Interviewer: The target is a bacterial PIN domain-containing protein: MTRYVVDAGVVLRLAAEGVVVGGDDELLAPTLVRSQTLSLLHEAVQRGDLTAGEGRERLTAVNAVLQRTRLLGDAVLRRTAWDLATRLGWASTYDAEYLALTRLQGDAFVTLDPELARRAADEVTTAPYEALG

The starting design is a 65-residue minibinder: MTKKEKIAKTYKATTNKLWDAKDKTLKKLSKAGILNDEIDEKVSLGFYKADKAVRKIFKAIYKAN

A model of the two together, with the target as the first chain:
């Protein structure tokens, strides 16, 4: 019974690989993840990493993952993310939202970005991608 | 379903109800024109405390089975 907070890169990989997260576990993310996954996927199509048709198919799979993900946003999350980004010296609050959510309602943070994983491990419990499936 | 799977399903249903109640409360306050960040924070913290208490109970039950 583990609540995993997942970032946009993880959502995209779950969608691409068709991974179904273990039946006793949960996925959480800030509502921000919806915009981030859309933008990253569109960027991949524009770079030529995916055709337009592949991009549309992947978008459907991403939406299916997000439908199984609990999306969170409130003033507590925003304030916690602001304070955390300030303390860590981060210019953007986006990564801090994921860490803040992990503290507030999660058990472990999952990211594919090794630098973010390393920095996050001082603040929250992290788990590898392989824990998801 | 195993006993652990039944416990996890009941836990998820319970926490989903808390989530829905928080969202509904914030939505009602917003529609009434009285929601601000201070009120949102007070409401949301109350639901976070309830969620933590529920999780503590169900994690103990899950571990025992």
């Amino acid at each position: 019974m583990t609540r995993y907070v997942v970032d946009a890169g993880v959502v995209l990989r779950l969608a691409a690989e068709g991974v179904v997260v273990g039946g006793d576990d949960e996925l959480l993310a800030p509502t921000l993840v919806r915009s981030q996954t859309l933008s990253l996927l569109h960027e991949a199509v524009q770079r030529g990493d995916l055709t337009a048709g592949e991009g549309r198919e992947r978008l459907t799979a991403v939406n299916a993952v997000l439908q199984r993900t609990r999306l969170l946003g409130d003033a507590v999350l925003r304030r916690t993310a602001w304070d955390l980004a300030t303390r860590l010296g981060w210019a953007s609050t986006y990564d801090a939202e994921y860490l803040a959510l992990t503290r507030l309602q999660g058990d472990a943070f999952v990211t594919l970005d090794p630098e973010l994983a390393r920095r996050a491990a001082d603040e929250v419990t992290t788990a590898p991608y392989e824990a998801l499936g | 379903m195993t006993k652990k799977e039944k416990i996890a399903k009941t836990y998820k249903a319970t926490t989903n109800k808390l989530w829905d109640a928080k969202d509904k409360t914030l939505k009602k306050l917003s529609k009434a024109g009285i929601l601000n960040d201070e009120i949102d924070e007070k409401v949301s913290l109350g639901f976070y405390k309830a969620d933590k208490a529920v999780r503590k109970i169900f994690k103990a039950i899950y571990k025992a089975n």

Where do they meet?

Designer: Two binder helices lie across a site running from the target's Met1, Arg3 and the acidic stretch Asp24 to Glu26, past Leu104, Gln105 and Asp107, to the segment from Arg70 to Arg79. All structures and effects here come from computer prediction, and none has been measured.

Interviewer: What happens with Tyr48 to Trp and Tyr62 to Lys in the binder?

Designer: Tyr48, on the second helix, hydrogen-bonds to the target's Asp74 and rests against Val76, Leu104 and Gln105. Tyr62, farther along, touches the target's Met1 and hydrogen-bonds to Asp24. The variant is expected to be a much weaker binder. Tryptophan keeps the Asp74 bond and reaches the target's Leu72 and Leu101 but leaves Val76, while lysine forms a salt bridge with Asp24. The larger ring may fit poorly, though either mutation could be responsible.

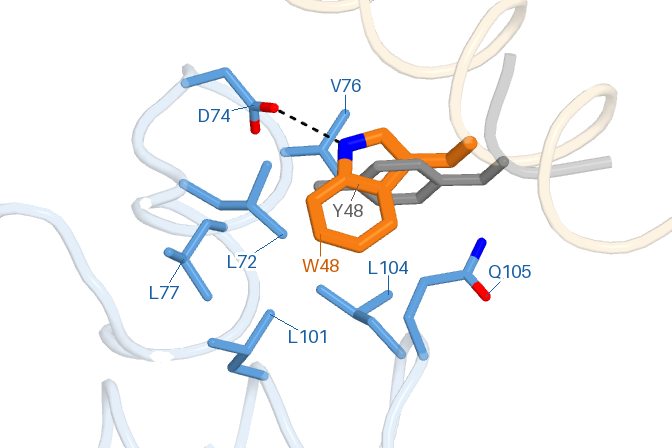
Tyr48 to Trp near the target's Asp74, Val76 and Leu104, with the old side chain gray, the new one orange and target residues blue. Dashes in these pictures mark polar contacts in a single prediction; the discussion ignores those that don't recur across predictions.

Interviewer: And Asp37 to Asn with Tyr48 to Phe?

Designer: Asp37, early in the second helix, pairs with the target's Arg78, and Tyr48 has its bond to Asp74. Together these mutations are predicted to impair binding. Phenylalanine keeps the nonpolar contacts but has no hydroxyl for that bond, and neutral asparagine gives up the salt bridge. Both losses plausibly matter.

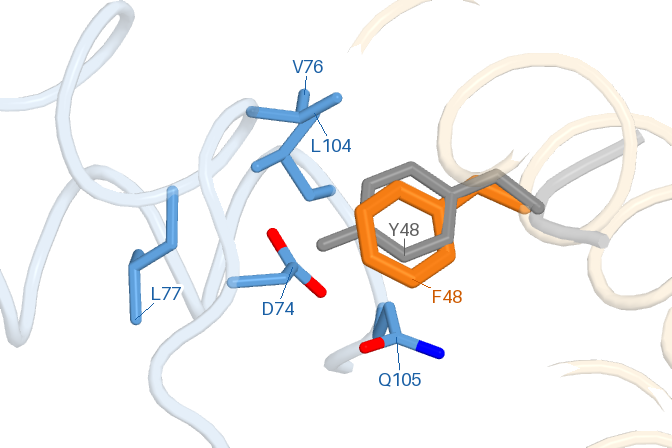
Tyr48 to Phe beside the target's Asp74, Val76, Leu104 and Gln105.

Interviewer: What about Lys22 to Arg alone?

Designer: Lys22, on the first helix, forms a salt bridge with the target's Asp74. Predicted binding is essentially unchanged. Arginine makes the same bridge, so either positive side chain seems to serve. The starting sequence remains the working design.

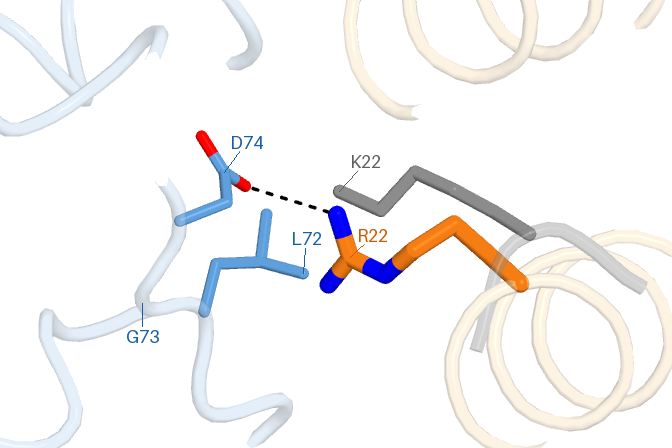
Lys22 to Arg beside the target's Gly73 and Asp74.

Interviewer: Suppose we combine Tyr11 to Asp and Phe58 to Ile.

Designer: Tyr11, on the first helix, lies against the target's Met1 and hydrogen-bonds to Arg3 and Glu26. Phe58, on the second, only grazes Met1. This pair is predicted to weaken binding greatly. Aspartate loses both bonds and puts a negative charge near Glu26, whereas isoleucine grazes Met1 as before. That points toward position 11, although Phe58 might also support the binder's fold.

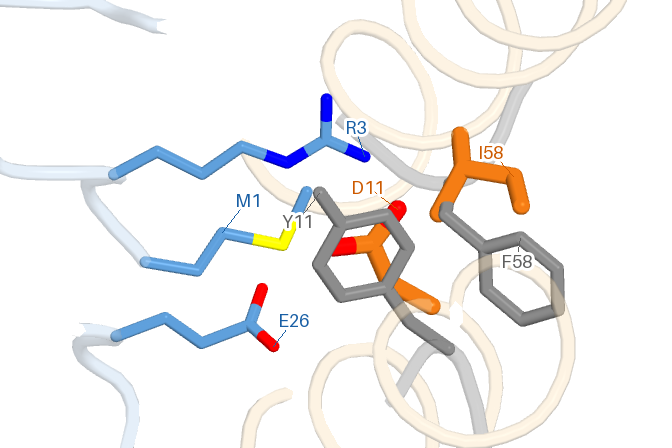
Tyr11 to Asp and Phe58 to Ile near the target's Met1, Arg3 and Glu26.

Interviewer: How do Lys12 to Arg and Arg55 to Phe fare?

Designer: Lys12 touches the target's Asp24 and Glu26 and bonds to the backbone of Gly23 and Asp25. Arg55 pairs with the target's Asp107 and bonds to the Gln105 backbone, but sits near the positive Arg3. The variant is expected to bind about as well as the working design. The new arginine keeps only the Asp25 bond, while phenylalanine settles against Met1, Arg3 and Asp107. Relief from repulsion may offset the lost bonds.

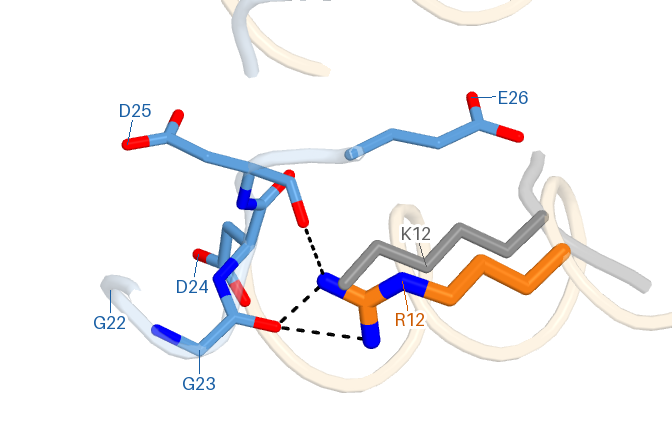
Lys12 to Arg beside the target's loop from Gly23 to Asp25 and Glu26.

Interviewer: And Leu26 to Lys in the binder?

Designer: Leu26, on the first helix, has no consistent contact with the target. The mutation is predicted to leave binding much as it is. Lysine just brushes the target's Gly73 and Asp74, probably too loosely for its charge to help.

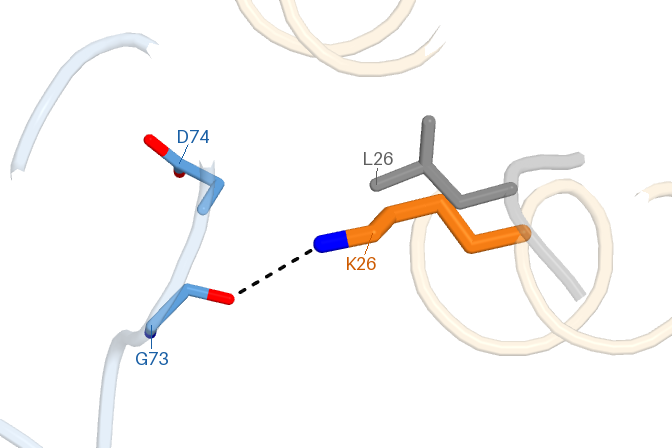
Leu26 to Lys near the target's Gly73 and Asp74.

Interviewer: What follows from Lys22 to Ala with Glu41 to Arg?

Designer: Lys22 bridges to the target's Asp74, while Glu41, on the second helix, touches Val76 and pairs with Arg79. A weaker binder is expected. Alanine no longer reaches the target, and arginine, though it touches Ala75 and Val76, brings its positive charge close to Arg79. Losing two salt bridges while adding repulsion is a likely explanation.

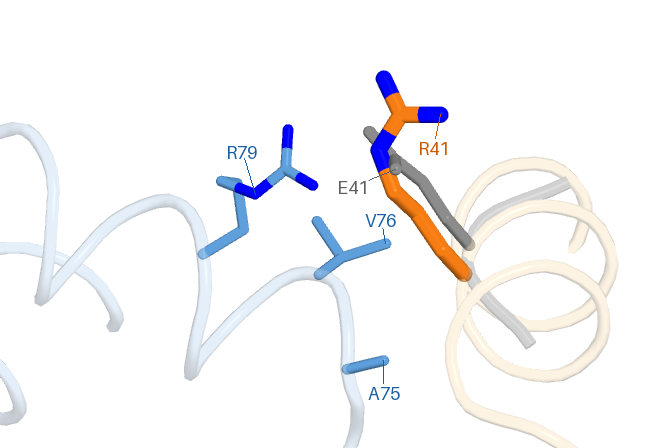
Glu41 to Arg beside the target's Ala75, Val76 and Arg79.

Interviewer: Consider Arg55 to Lys and Tyr62 to Ala.

Designer: Arg55 engages the target's Arg3, Gln105 and Asp107, and Tyr62 covers Met1 and Asp24. The combination is predicted to weaken binding. Lysine retains only the Asp107 salt bridge and alanine loses touch altogether, so this end of the helix probably has too little hold on the target.

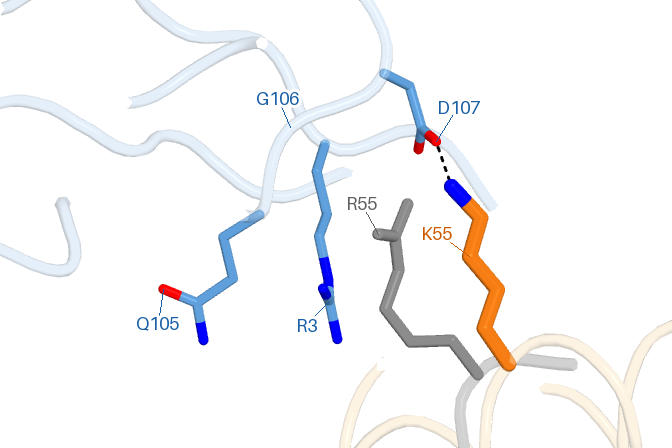
Arg55 to Lys near the target's Arg3, Gln105 and Asp107.

Interviewer: What about Lys12 to Phe together with Glu41 to Tyr?

Designer: Lys12 has its backbone bonds in the target's acidic loop, and Glu41 its bridge to Arg79. These mutations are predicted to improve binding, and both enter the working design. Phenylalanine lies against the target's Asp24 and Glu26, tyrosine spreads over Ala75, Val76 and Arg79, and the binder's Glu38 takes over the pairing with Arg79. Broad rings may cover these surfaces better than flexible charged side chains, though their contributions cannot be separated.

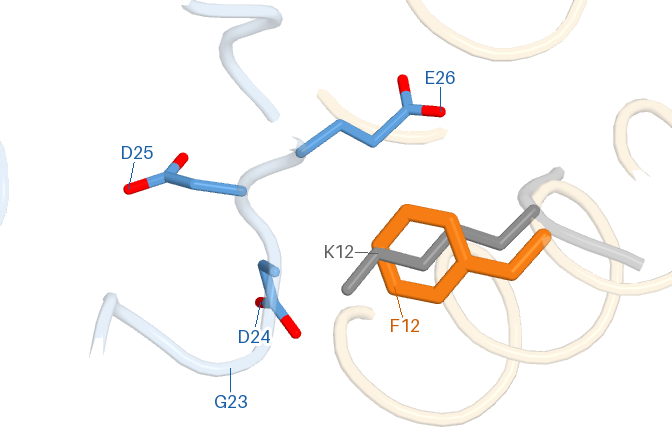
Lys12 to Phe beside the target's Asp24 and Glu26.

Interviewer: On that background, what do Asp37 to Asn and Asp40 to Ala do?

Designer: Both aspartates now pair with the target's Arg78, and Asp40 also bonds to the Ala75 backbone. The change is predicted to impair binding severely. Asparagine only skims the target's Arg79, and alanine makes no lasting contact. Arg78 loses both partners, which suggests that it needs negative charge opposite it.

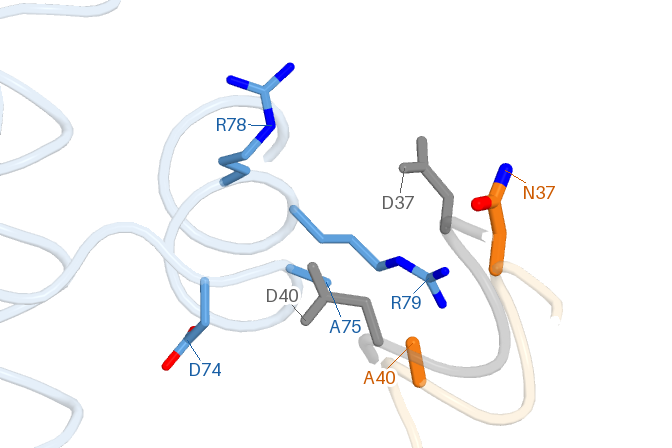
Asp37 to Asn and Asp40 to Ala near the target's Ala75, Arg78 and Arg79.

Interviewer: And Lys22 to His with Tyr62 to Met?

Designer: Lys22 pairs with the target's Asp74, and Tyr62 touches Met1 and bonds to Asp24. No real change in binding is predicted, so neither is adopted. Histidine stays against Asp74 without the salt bridge, and methionine keeps only Met1. Those polar links appear dispensable here, perhaps because both side chains still reach the target.

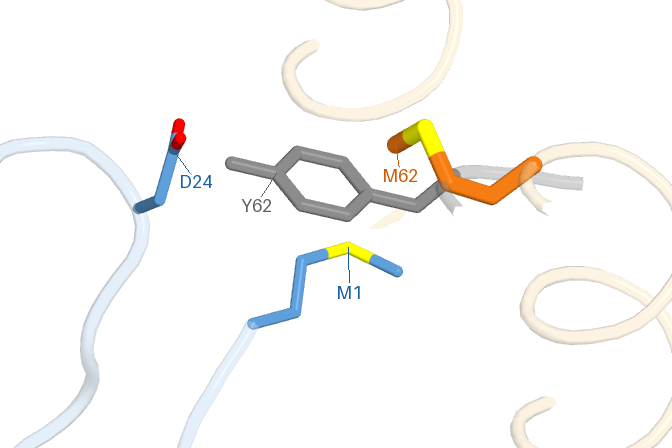
Tyr62 to Met near the target's Met1 and Asp24.

Interviewer: How about Phe12 to Asp with Tyr48 to Phe?

Designer: Phe12 rests on the target's Asp24 and Glu26, while Tyr48 bonds to Asp74 and, through the backbone, to Gln105. This variant is expected to be a far weaker binder. Aspartate finds a salt bridge with the target's Arg70 but sits near the negative Glu26, and phenylalanine loses both hydrogen bonds. The binder's Tyr11 also lets go of Glu26. Repulsion and the missing hydroxyl could each contribute.

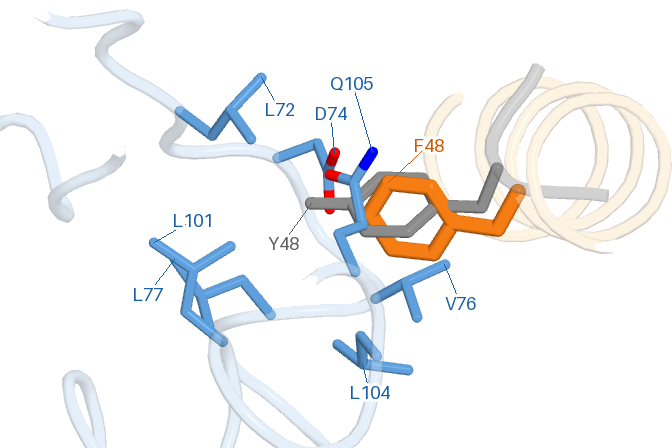
Tyr48 to Phe among the target's Asp74, Val76, Leu104 and Gln105.

Interviewer: What does Arg55 to Tyr do by itself?

Designer: Arg55 still pairs with the target's Asp107 while lying against the like-charged Arg3. The mutation is predicted to strengthen binding and joins the working design. Tyrosine fits against Met1, Arg3 and Asp107, hydrogen-bonding to Asp107 and to the backbone of the other two. It probably helps by removing repulsion while keeping polar links. The earlier phenylalanine could not make those bonds, though it came with another mutation.

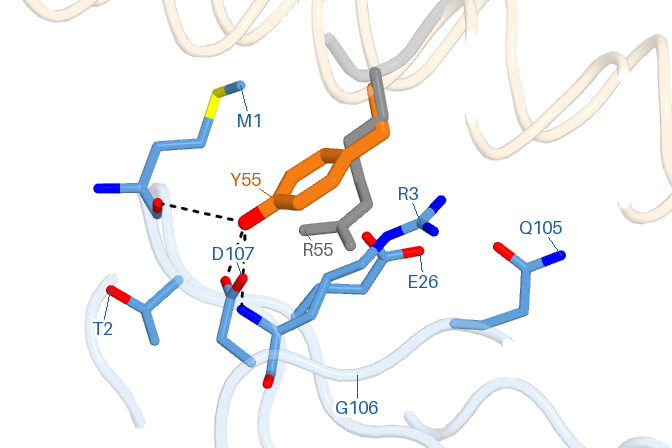
Arg55 to Tyr beside the target's Met1, Arg3 and Asp107.

Interviewer: Then Tyr41 to Glu and Tyr55 to Asn?

Designer: Tyr41 covers the target's Ala75, Val76 and Arg79, and Tyr55 spans Met1, Arg3 and Asp107. The result is expected to be a weaker binder. Glutamate restores its bridge to Arg79 but gives up the ring's coverage, and the binder's Asp37 and Glu38 lose their own bridges to that arginine. Asparagine touches only Arg3. The smaller contact surface seems the likely cause.

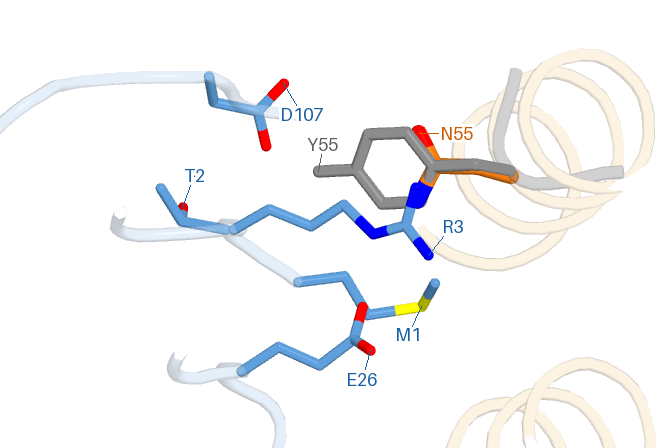
Tyr55 to Asn near the target's Met1, Arg3 and Asp107.

Interviewer: What comes of Glu38 to Lys with Tyr62 to Met?

Designer: Glu38 pairs with the target's Arg79, and Tyr62 contacts Met1 and Asp24. Predicted binding stays about level, and the working design stands. Lysine makes no stable contact, and methionine again holds only Met1. The Glu38 bridge looks optional, possibly because Tyr41 still covers Arg79.

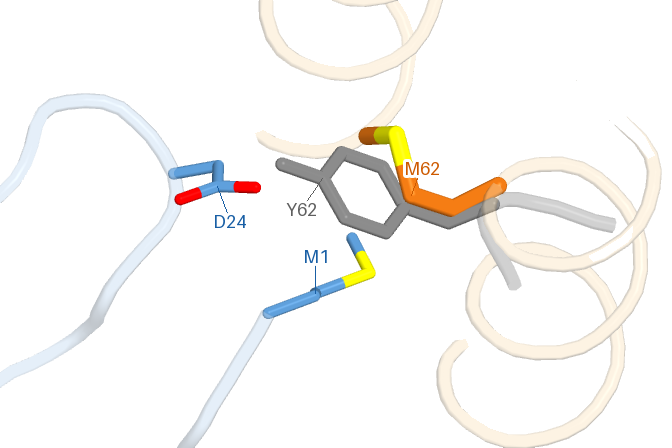
Tyr62 to Met beside the target's Met1 and Asp24.

Interviewer: And Thr25 to Ile with Asp51 to Ala?

Designer: Thr25, on the first helix, has no regular contact with the target, while Asp51, on the second, forms a salt bridge with the target's Arg3. This variant is expected to be a stronger binder, and both mutations are kept. Isoleucine also stays clear of the target, and alanine only grazes Arg3 and Gln105. Elsewhere, the binder's Asp20 pairs with the target's Arg70, and its Lys59 bonds to the Met1 backbone. The contacts do not clearly explain the gain, though both substitutions generally favor helix formation.

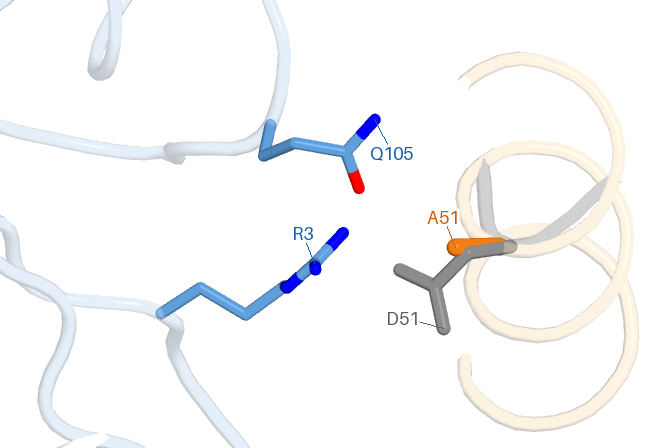
Asp51 to Ala near the target's Arg3 and Gln105.

Interviewer: Which design is best overall?

Designer: The one carrying Lys12 to Phe, Thr25 to Ile, Glu41 to Tyr, Asp51 to Ala and Arg55 to Tyr. It is expected to be a much stronger binder than the start, and its interface is predicted with confidence: MTKKEKIAKTYFATTNKLWDAKDKILKKLSKAGILNDEIDYKVSLGFYKAAKAVYKIFKAIYKAN

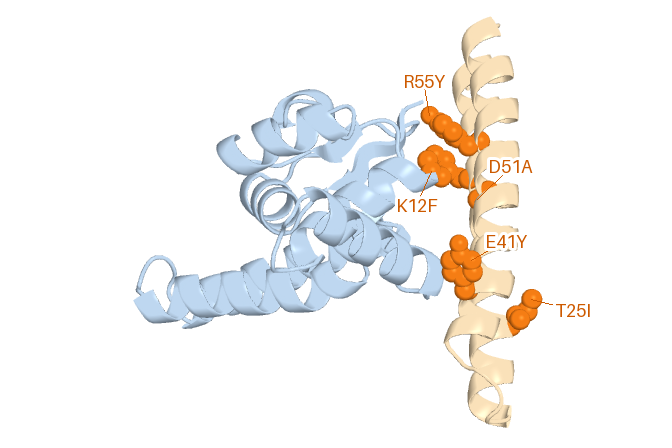
The whole final complex, with the target pale blue, the binder pale orange and side chains that differ from the start as orange spheres.

Interviewer: So what does this target want from a binder?

Designer: The predictions favor aromatic side chains along both helices, often with a hydroxyl for hydrogen bonding. The clearest case is the binder's Tyr55, against the target's Met1, Arg3 and Asp107. With evidence only from paired mutations, they also favor Tyr11 by the target's Arg3 and Glu26, Phe12 over its acidic loop, Tyr41 over Val76 and Arg79, and Tyr48 between Asp74 and Leu104. Acidic side chains at binder positions 37 and 40 suit the target's Arg78.

Binder positions 22 and 62 accept some substitutions that still reach the target, and the salt bridges from 38 and 51 appear unnecessary. The predictions argue against negative charge at 11 or 12 near the target's Glu26, positive charge at 41 or 55 near its arginines, phenylalanine or tryptophan at 48, and shortening contact residues until they lose the surface.